Designing a nanobody against RecA

The target is recombinase RecA from Ursidibacter maritimus.

Target sequence: MKKFLTVFALTAGFSANVMAADFPKVCEEYFELAAEWLEKSGQQGEVQKAALDVIKQQFAEVPKDAQEEACKQALVEIKKALGK

Starting nanobody, numbered sequentially along the chain: QVQLVETGGGLVQPGGSLRLSCAASGFTFNYSFFGWARQVPGKGLEWVSYIIGDDKIHYQDSVKGRFTISRDNAKSTVYLQMNSLKPEDTAVYYCATMYLSISPSLWGISWGQGTQVTVSS

This is the structural model for those sequences.
């Protein structure tokens, strides 16, 4: 059984030049659905926001083209899980 | 949980070669991203090379033509062939993978423990 904490392990820091603010459009859509999924799993309010912020911070360290590909794949799966 | 183990580092003279390996376990190897980053002494981490999907490969400009990344899905392993090594390639090299799933507990970058590469006379 996979535990929530094992996926959120902090990464080693990149140089100060890493840009973190602009995610691909498909990633923004995924983050919205992830918030909905977390709410259905009992994660709301400050806990939900903190979990998403940590994930976004780790994700922003990955190159943009890798972000887009990962989000495309994850978006298909989460839409299916949410019945959309 | 994801586990990544790097091997193949060591001491080599300028102009020499090394092959790094990153063995992955604890997940399905069909991630969208596998990559190599390095920490050069006195600098932060920098991406060296990565594979997106099966065939989209990127190299840092300073390693193009000298380094080759590849993957073997059957062995759940990613390789970095490093040729024509220079002293400035001296660093700890880390393997990384990124994955997303419908469960946020499976998100993020997983890193190996690193392998030292030293290029010196």

Every structure and binding change described here is a computational prediction, not an experimental observation.

1. Summary for Y50E with Y99F: a predicted setback. The first swap trades an aromatic ring in the binder's CDR2 loop for a negative charge, and the second removes a hydroxyl in CDR3. Neither this design nor the starting nanobody can be placed reliably on the target, so contacts offer no explanation. The starting sequence remains the incumbent, the best design so far.

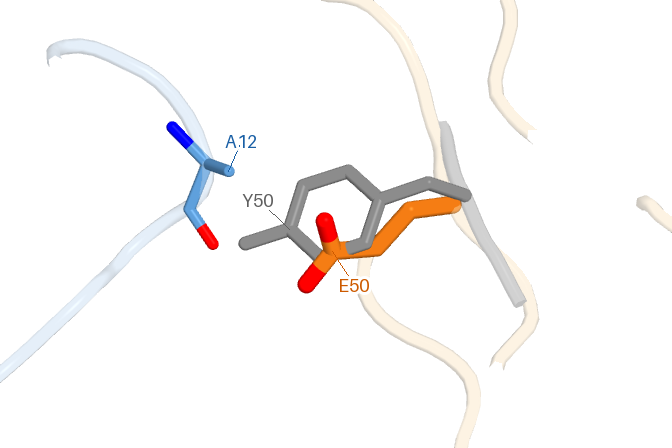
Y50E near target A12, with the old binder overlaid on the new pose, the old side chain in gray, the new one in orange and the target in blue. In every panel, a dashed line is a polar contact in that particular model; the discussion ignores those that don't recur across predictions.

2. The binder with I52V, Y99W and I102F is predicted to be a comparable hit to the incumbent. One CDR2 side chain shrinks and two in CDR3 become larger aromatics, but there is still no trustworthy picture of the complex. None of the swaps is kept.

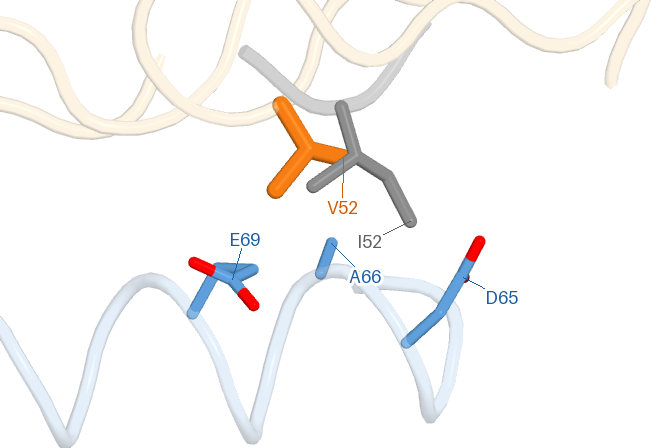
Binder swap I52V, shown with target D65, A66 and E69.

3. In the variant with Y50F and I102F, the modelled interaction with the target is weakened. CDR2 loses a hydroxyl that could form hydrogen bonds, while CDR3 gains a ring. The binding mode stays uncertain, leaving the loss unexplained, and the incumbent stands.

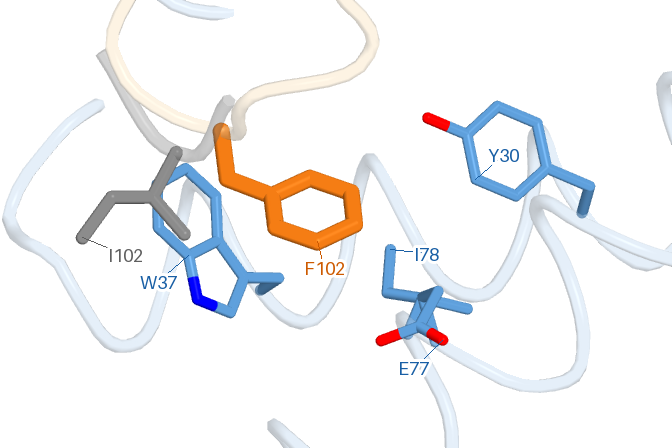
I102F with target Y30, W37, E77 and I78, the old binder overlaid on the new pose.

4. Here is the call for Y50R, I102L and I109S: predicted binding is down. This design puts a positive charge in CDR2, reshapes one hydrophobic CDR3 side chain and makes another small and polar. With no dependable contacts to compare, the cause is unclear. All three swaps are dropped.

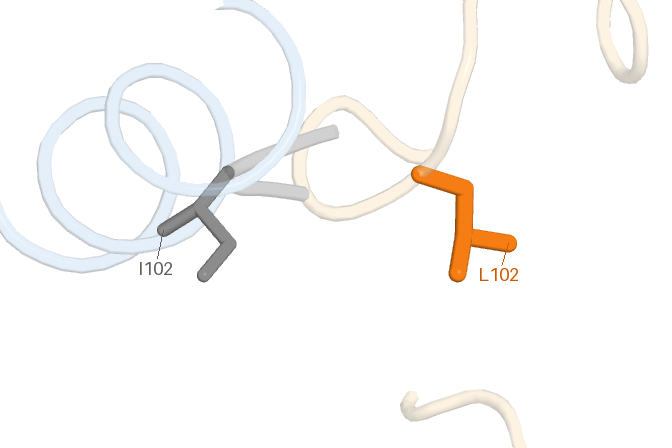
I102L, with the old binder overlaid on the new pose and no target residue close enough to draw.

5. Per the model, I52L probably boosts affinity for the target. The nanobody now has a credible placement, with its CDR2 residue L52 resting against target D65 and A66. Leucine and isoleucine have the same size but branch at different carbons, which suggests that shape matters against this stretch of helix. The design becomes the incumbent.

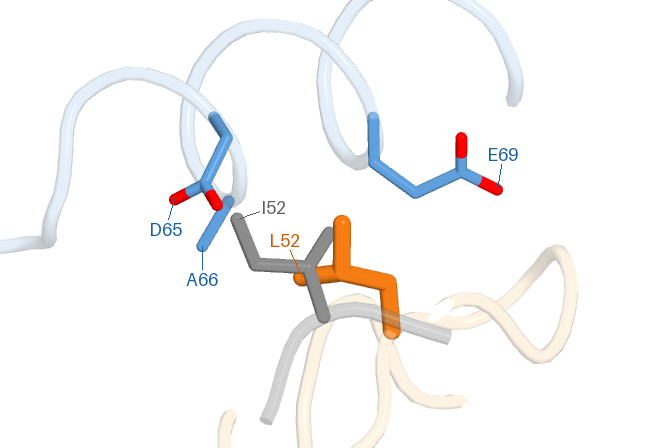
Binder swap I52L beside target D65, A66 and E69.

6. Summary for F33M, D54S and W107L: a predicted improvement. In CDR2, D54 sits against target E69, making a backbone hydrogen bond but bringing two negative charges together. Serine gives up that contact and presumably relieves the repulsion. In CDR3, L107 keeps the tryptophan's contacts with target Y30, F59, C71 and A74, adding A70 and a backbone hydrogen bond to Y30. In CDR1, M33 retains target A66 but loses V62. The binder shifts, gaining contacts through W47 and M98 and losing some through L100 and I102. No single swap can take the credit, and all three carry forward.

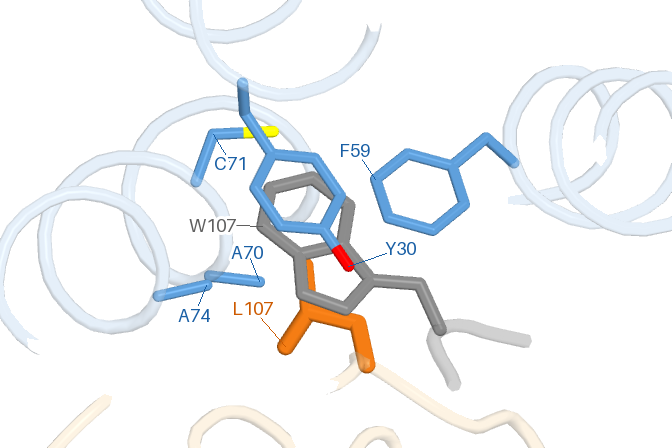
W107L among target Y30, F59, A70, C71 and A74, the old binder overlaid on the new pose.

7. The binder with L52E, L107I and I109W is predicted to be a far weaker hit than the incumbent, and its placement becomes unreliable. The old contacts suggest several causes. Glutamate would bring a negative charge next to target D65, isoleucine would alter the fit around target Y30 and F59, and tryptophan might crowd target Q58 and F59. The incumbent stays.

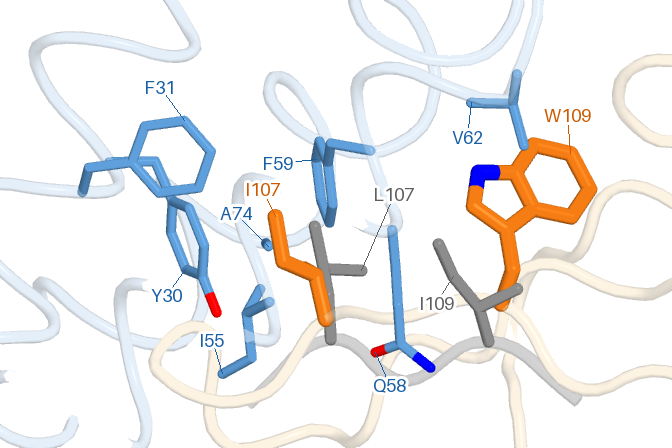
L107I and I109W overlaid on the earlier pose, with target Y30, I55, Q58, F59, V62 and A74.

8. In the variant with M98I, L106Q and L107M, the computed interaction is greatly weakened. All three CDR3 positions lose contacts as the binder moves. I98 keeps target F59 and V62 but no longer reaches A66 or A70, and Q106 lets go of target A34. M107 touches only target I55, abandoning the leucine's patch around Y30, F59 and A74. Binder L100 moves onto part of that patch, apparently without making up the loss. Nothing is kept.

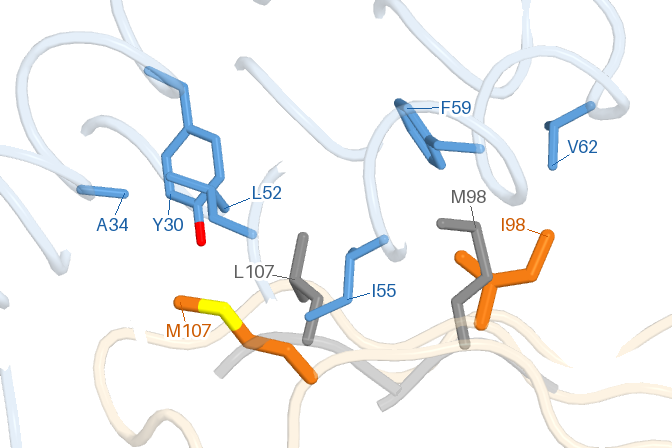
L107M and M98I with target Y30, A34, I55, F59 and V62, the old binder overlaid on the new pose.

9. Here is the call for M98I, L107N and I109S: predicted binding is sharply down. The pose shifts, and I98 again misses target A66 and A70. N107 hydrogen bonds to target Y30 and touches I55 but loses the leucine's broad packing, while S109 only grazes target Q58 and leaves F59. Small polar groups seem poor replacements on this largely hydrophobic surface, and the design is set aside.

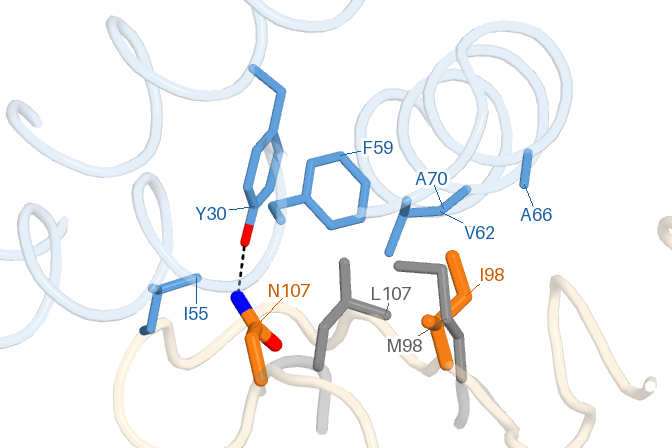
L107N and M98I with target Y30, I55, F59, V62, A66 and A70, the old binder overlaid on the new pose.

10. Per the model, P104L with I109N probably lowers affinity a great deal. In the incumbent's CDR3, P104 leans on target W37 and I109 on target Q58 and F59. The variant has no clear binding mode. Losing proline's rigidity or putting a polar amide beside target F59 could be responsible, but this design cannot separate the two. Both swaps are discarded.

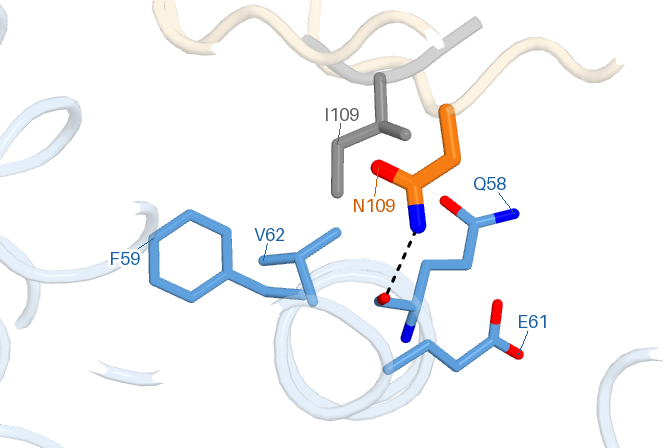
I109N, shown with target Q58, F59, E61 and V62.

11. Summary for P104R with S105L: a modelled improvement. Where serine touches target E77, L105 lies against W37 and I78 and makes a backbone hydrogen bond to Y30. R104 exchanges proline's packing on target W37 for a backbone hydrogen bond, and binder L106 picks up target I55. Better burial of hydrophobic surface is a plausible reason, although the swaps act together. Both enter the incumbent.

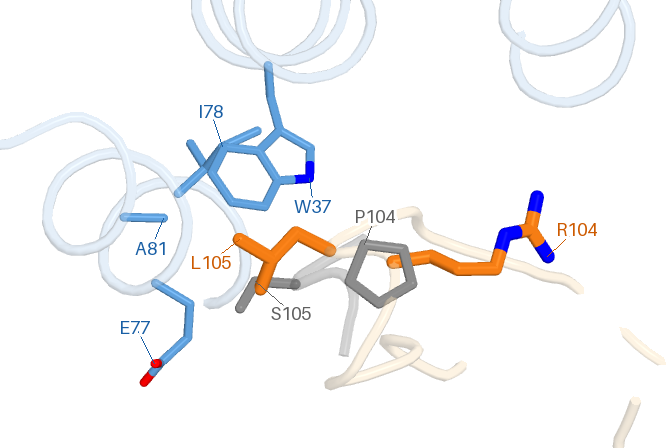
S105L and P104R beside target W37, E77, I78 and A81.

12. The binder with T28N, R104T and G108Q is predicted to be a stronger hit than the incumbent. T104 preserves the backbone hydrogen bond to target W37, so that bond does not need arginine. Binder positions 28 in CDR1 and 108 in CDR3 make no lasting target contact before or after, and the framework's W47 loses touch with target V62. The contacts do not explain the gain, but all three swaps carry forward.

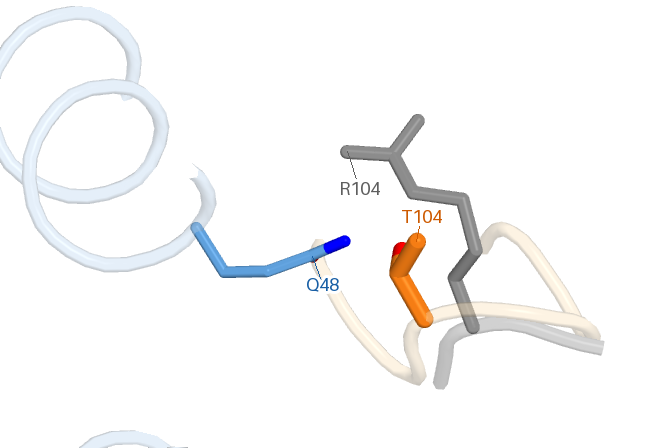
R104T, shown with target Q48.

13. In the I109L variant, the predicted interaction is preserved. Leucine keeps this CDR3 position's contact with target Q58 and adds V62, with no clear benefit. The site appears to accept either of these similarly sized hydrophobic residues. The incumbent keeps I109.

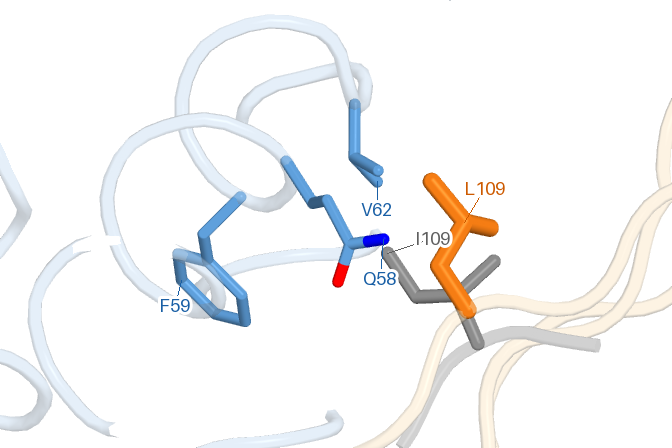
I109L beside target Q58, F59 and V62.

14. Here is the call for S32L, M98L and I102R: computed binding is flat. In CDR1, L32 stays on target A70 and replaces a hydrogen bond to Q73 with packing. L98 holds target F59 and A70 but loses V62, while binder position 102 remains without a stable partner. Elsewhere, binder L105 gains target E77, and the contacts that the incumbent's L52, G53 and S54 now make with target E69 thin out. Gains and losses may cancel, and the incumbent is unchanged.

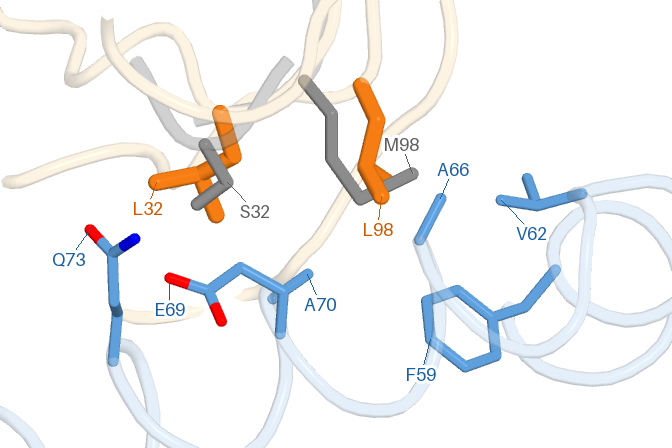
M98L and S32L with target F59, V62, A66, E69, A70 and Q73.

15. Per the model, L106H probably lowers affinity by a wide margin. Histidine still touches target I55, but its flat, polar ring is likely a poorer partner for isoleucine than leucine is. The effect also reaches from CDR3 to CDR2, where G53 and S54 lose their hydrogen bonds to target E69. Because the swap comes alone, it directly marks this position as sensitive. L106 stays.

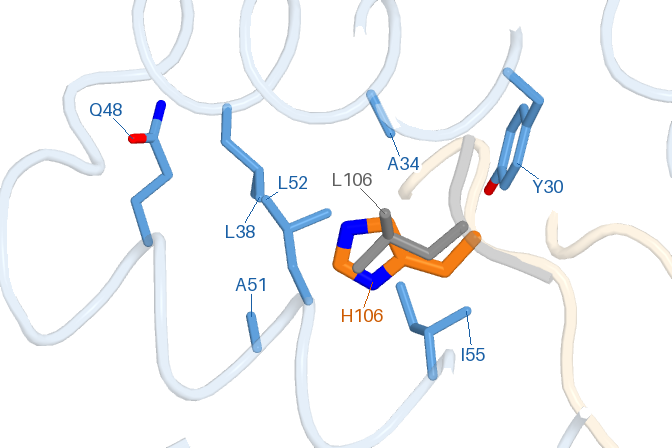
L106H among target Y30, A34, L38, A51 and I55.

16. Summary for M98I, L100Y and L107W: a large predicted setback. In CDR3, I98 loses target F59, and Y100 merely brushes target E77 where leucine sits against both A74 and E77. W107 keeps the backbone hydrogen bond to target Y30 and contact with F59 and A74, but trades packing on Y30, A70 and C71 for Q73. The bulkier rings may drive the accompanying shift in pose, and new contacts from binder Y31 to target E77 do not rescue it. The incumbent holds.

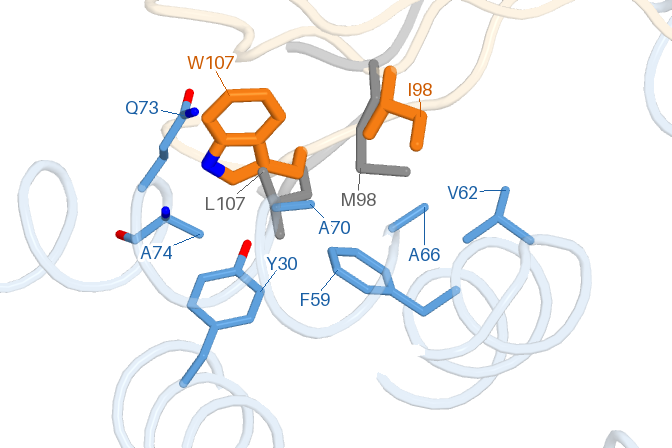
L107W and M98I with target Y30, F59, V62, A70, Q73 and A74, the old binder overlaid on the new pose.

17. The binder with L52T, L100F and L106V is predicted to be a much weaker hit than the incumbent. Three leucines go at once: L52 against target D65, A66 and E69, L100 against A74 and E77, and L106 against I55. The shorter replacements may fall short of their partners and the ring may not fit, but the new complex is too uncertain to tell. None is carried forward.

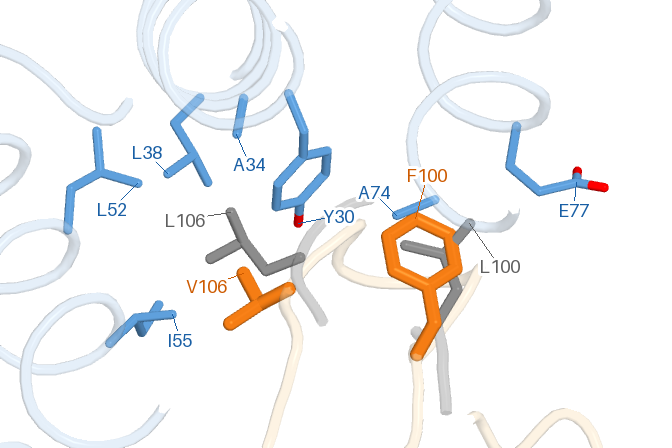
L100F and L106V with target Y30, A34, L38, I55, A74 and E77.

18. In the variant with Y50K and L105V, the modelled interaction is severely weakened, and no convincing pose remains. The incumbent's Y50 lies against target P63 and D65 and hydrogen bonds to D65, a combination that flexible lysine may not reproduce despite its complementary charge. Valine may also be too short to span target W37 and I78 as L105 does. Both swaps are dropped.

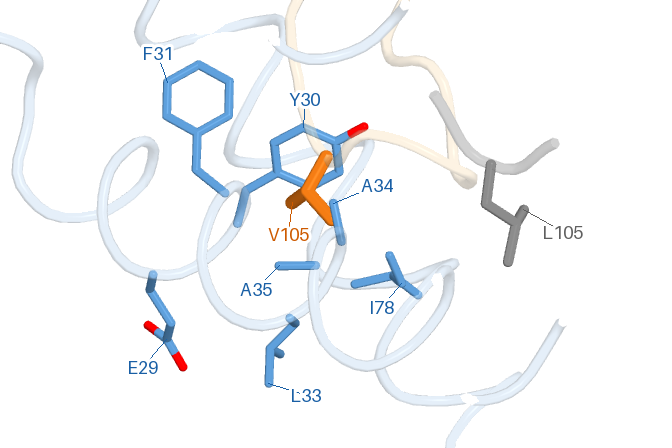
L105V overlaid on the earlier pose, with target E29, Y30, L33, A34 and I78.

19. Here is the call for S32V, M33I and L52K: predicted binding is down. In CDR1, V32 loses serine's contact with target A70 and its hydrogen bond to Q73, while I33 extends from target A66 to E69 and A70. K52 forms a salt bridge with target E69 but leaves D65 and A66, and binder G53 and S54 lose their hydrogen bonds to E69. The salt bridge and some added packing nearby seem not to repay those losses. The incumbent stays.

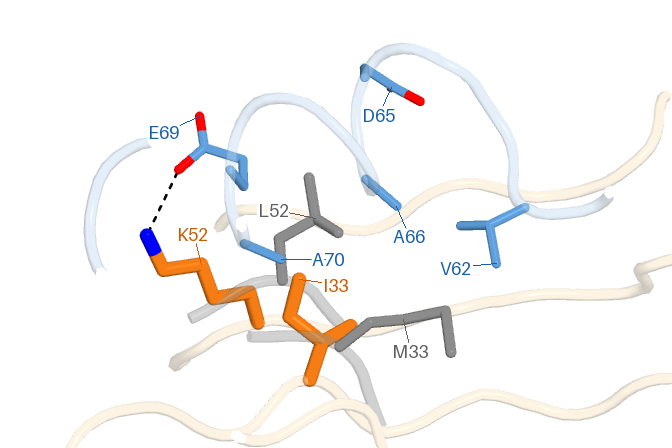
L52K and M33I with target V62, D65, A66, E69 and A70.

The best design overall is the one from step 12: QVQLVETGGGLVQPGGSLRLSCAASGFNFNYSMFGWARQVPGKGLEWVSYILGSDKIHYQDSVKGRFTISRDNAKSTVYLQMNSLKPEDTAVYYCATMYLSISTLLLQISWGQGTQVTVSS

It carries T28N, F33M, I52L, D54S, P104T, S105L, W107L and G108Q. Its interface is modelled with confidence, and its predicted binding is far better than that of the starting nanobody.

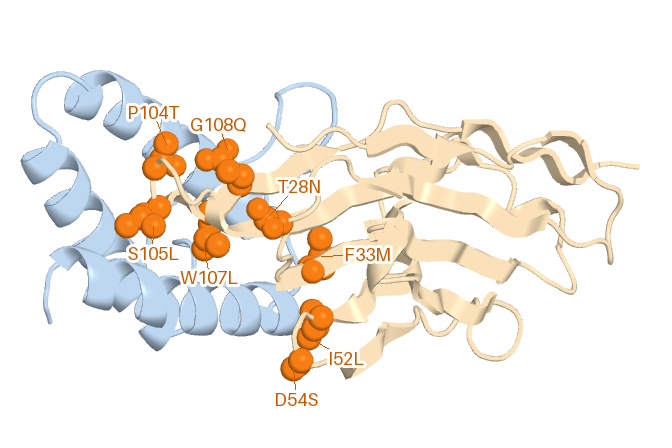
The final complex, with the target in pale blue, the binder in pale orange and side chains that differ from the start as orange spheres.

Against this target, the predictions favor a CDR3 that lays medium-sized hydrophobic side chains across the helices. Binder L107 is central, touching target Y30, F59, A70, C71 and A74. Around it, L105 meets target W37 and I78, L106 meets I55, L100 meets A74 and E77, and M98 meets F59, V62 and A70. Backbone hydrogen bonds tie binder T104 to target W37, and binder L105 and L107 to target Y30. Leucine can stand in for binder I109 beside target Q58, and appears tolerable at position 98.

Near the target's acidic D65 and E69, the predictions favor close packing and neutral hydrogen bond donors: Y50, L52, G53 and S54 in the binder's CDR2. Support comes from binder S32 bonding to target Q73, M33 resting on target A66, and framework W47 engaging target E61 and P63.

The predictions discourage polar replacements at binder positions 106, 107 and 109, aromatic rings at 100 and 107, shorter side chains at 105 and 106, and charges of either sign at 50 and 52. Most of these lessons come from combined swaps and remain inferences. The firmest preferences, each tested alone, are leucine over isoleucine at 52 and leucine over histidine at 106.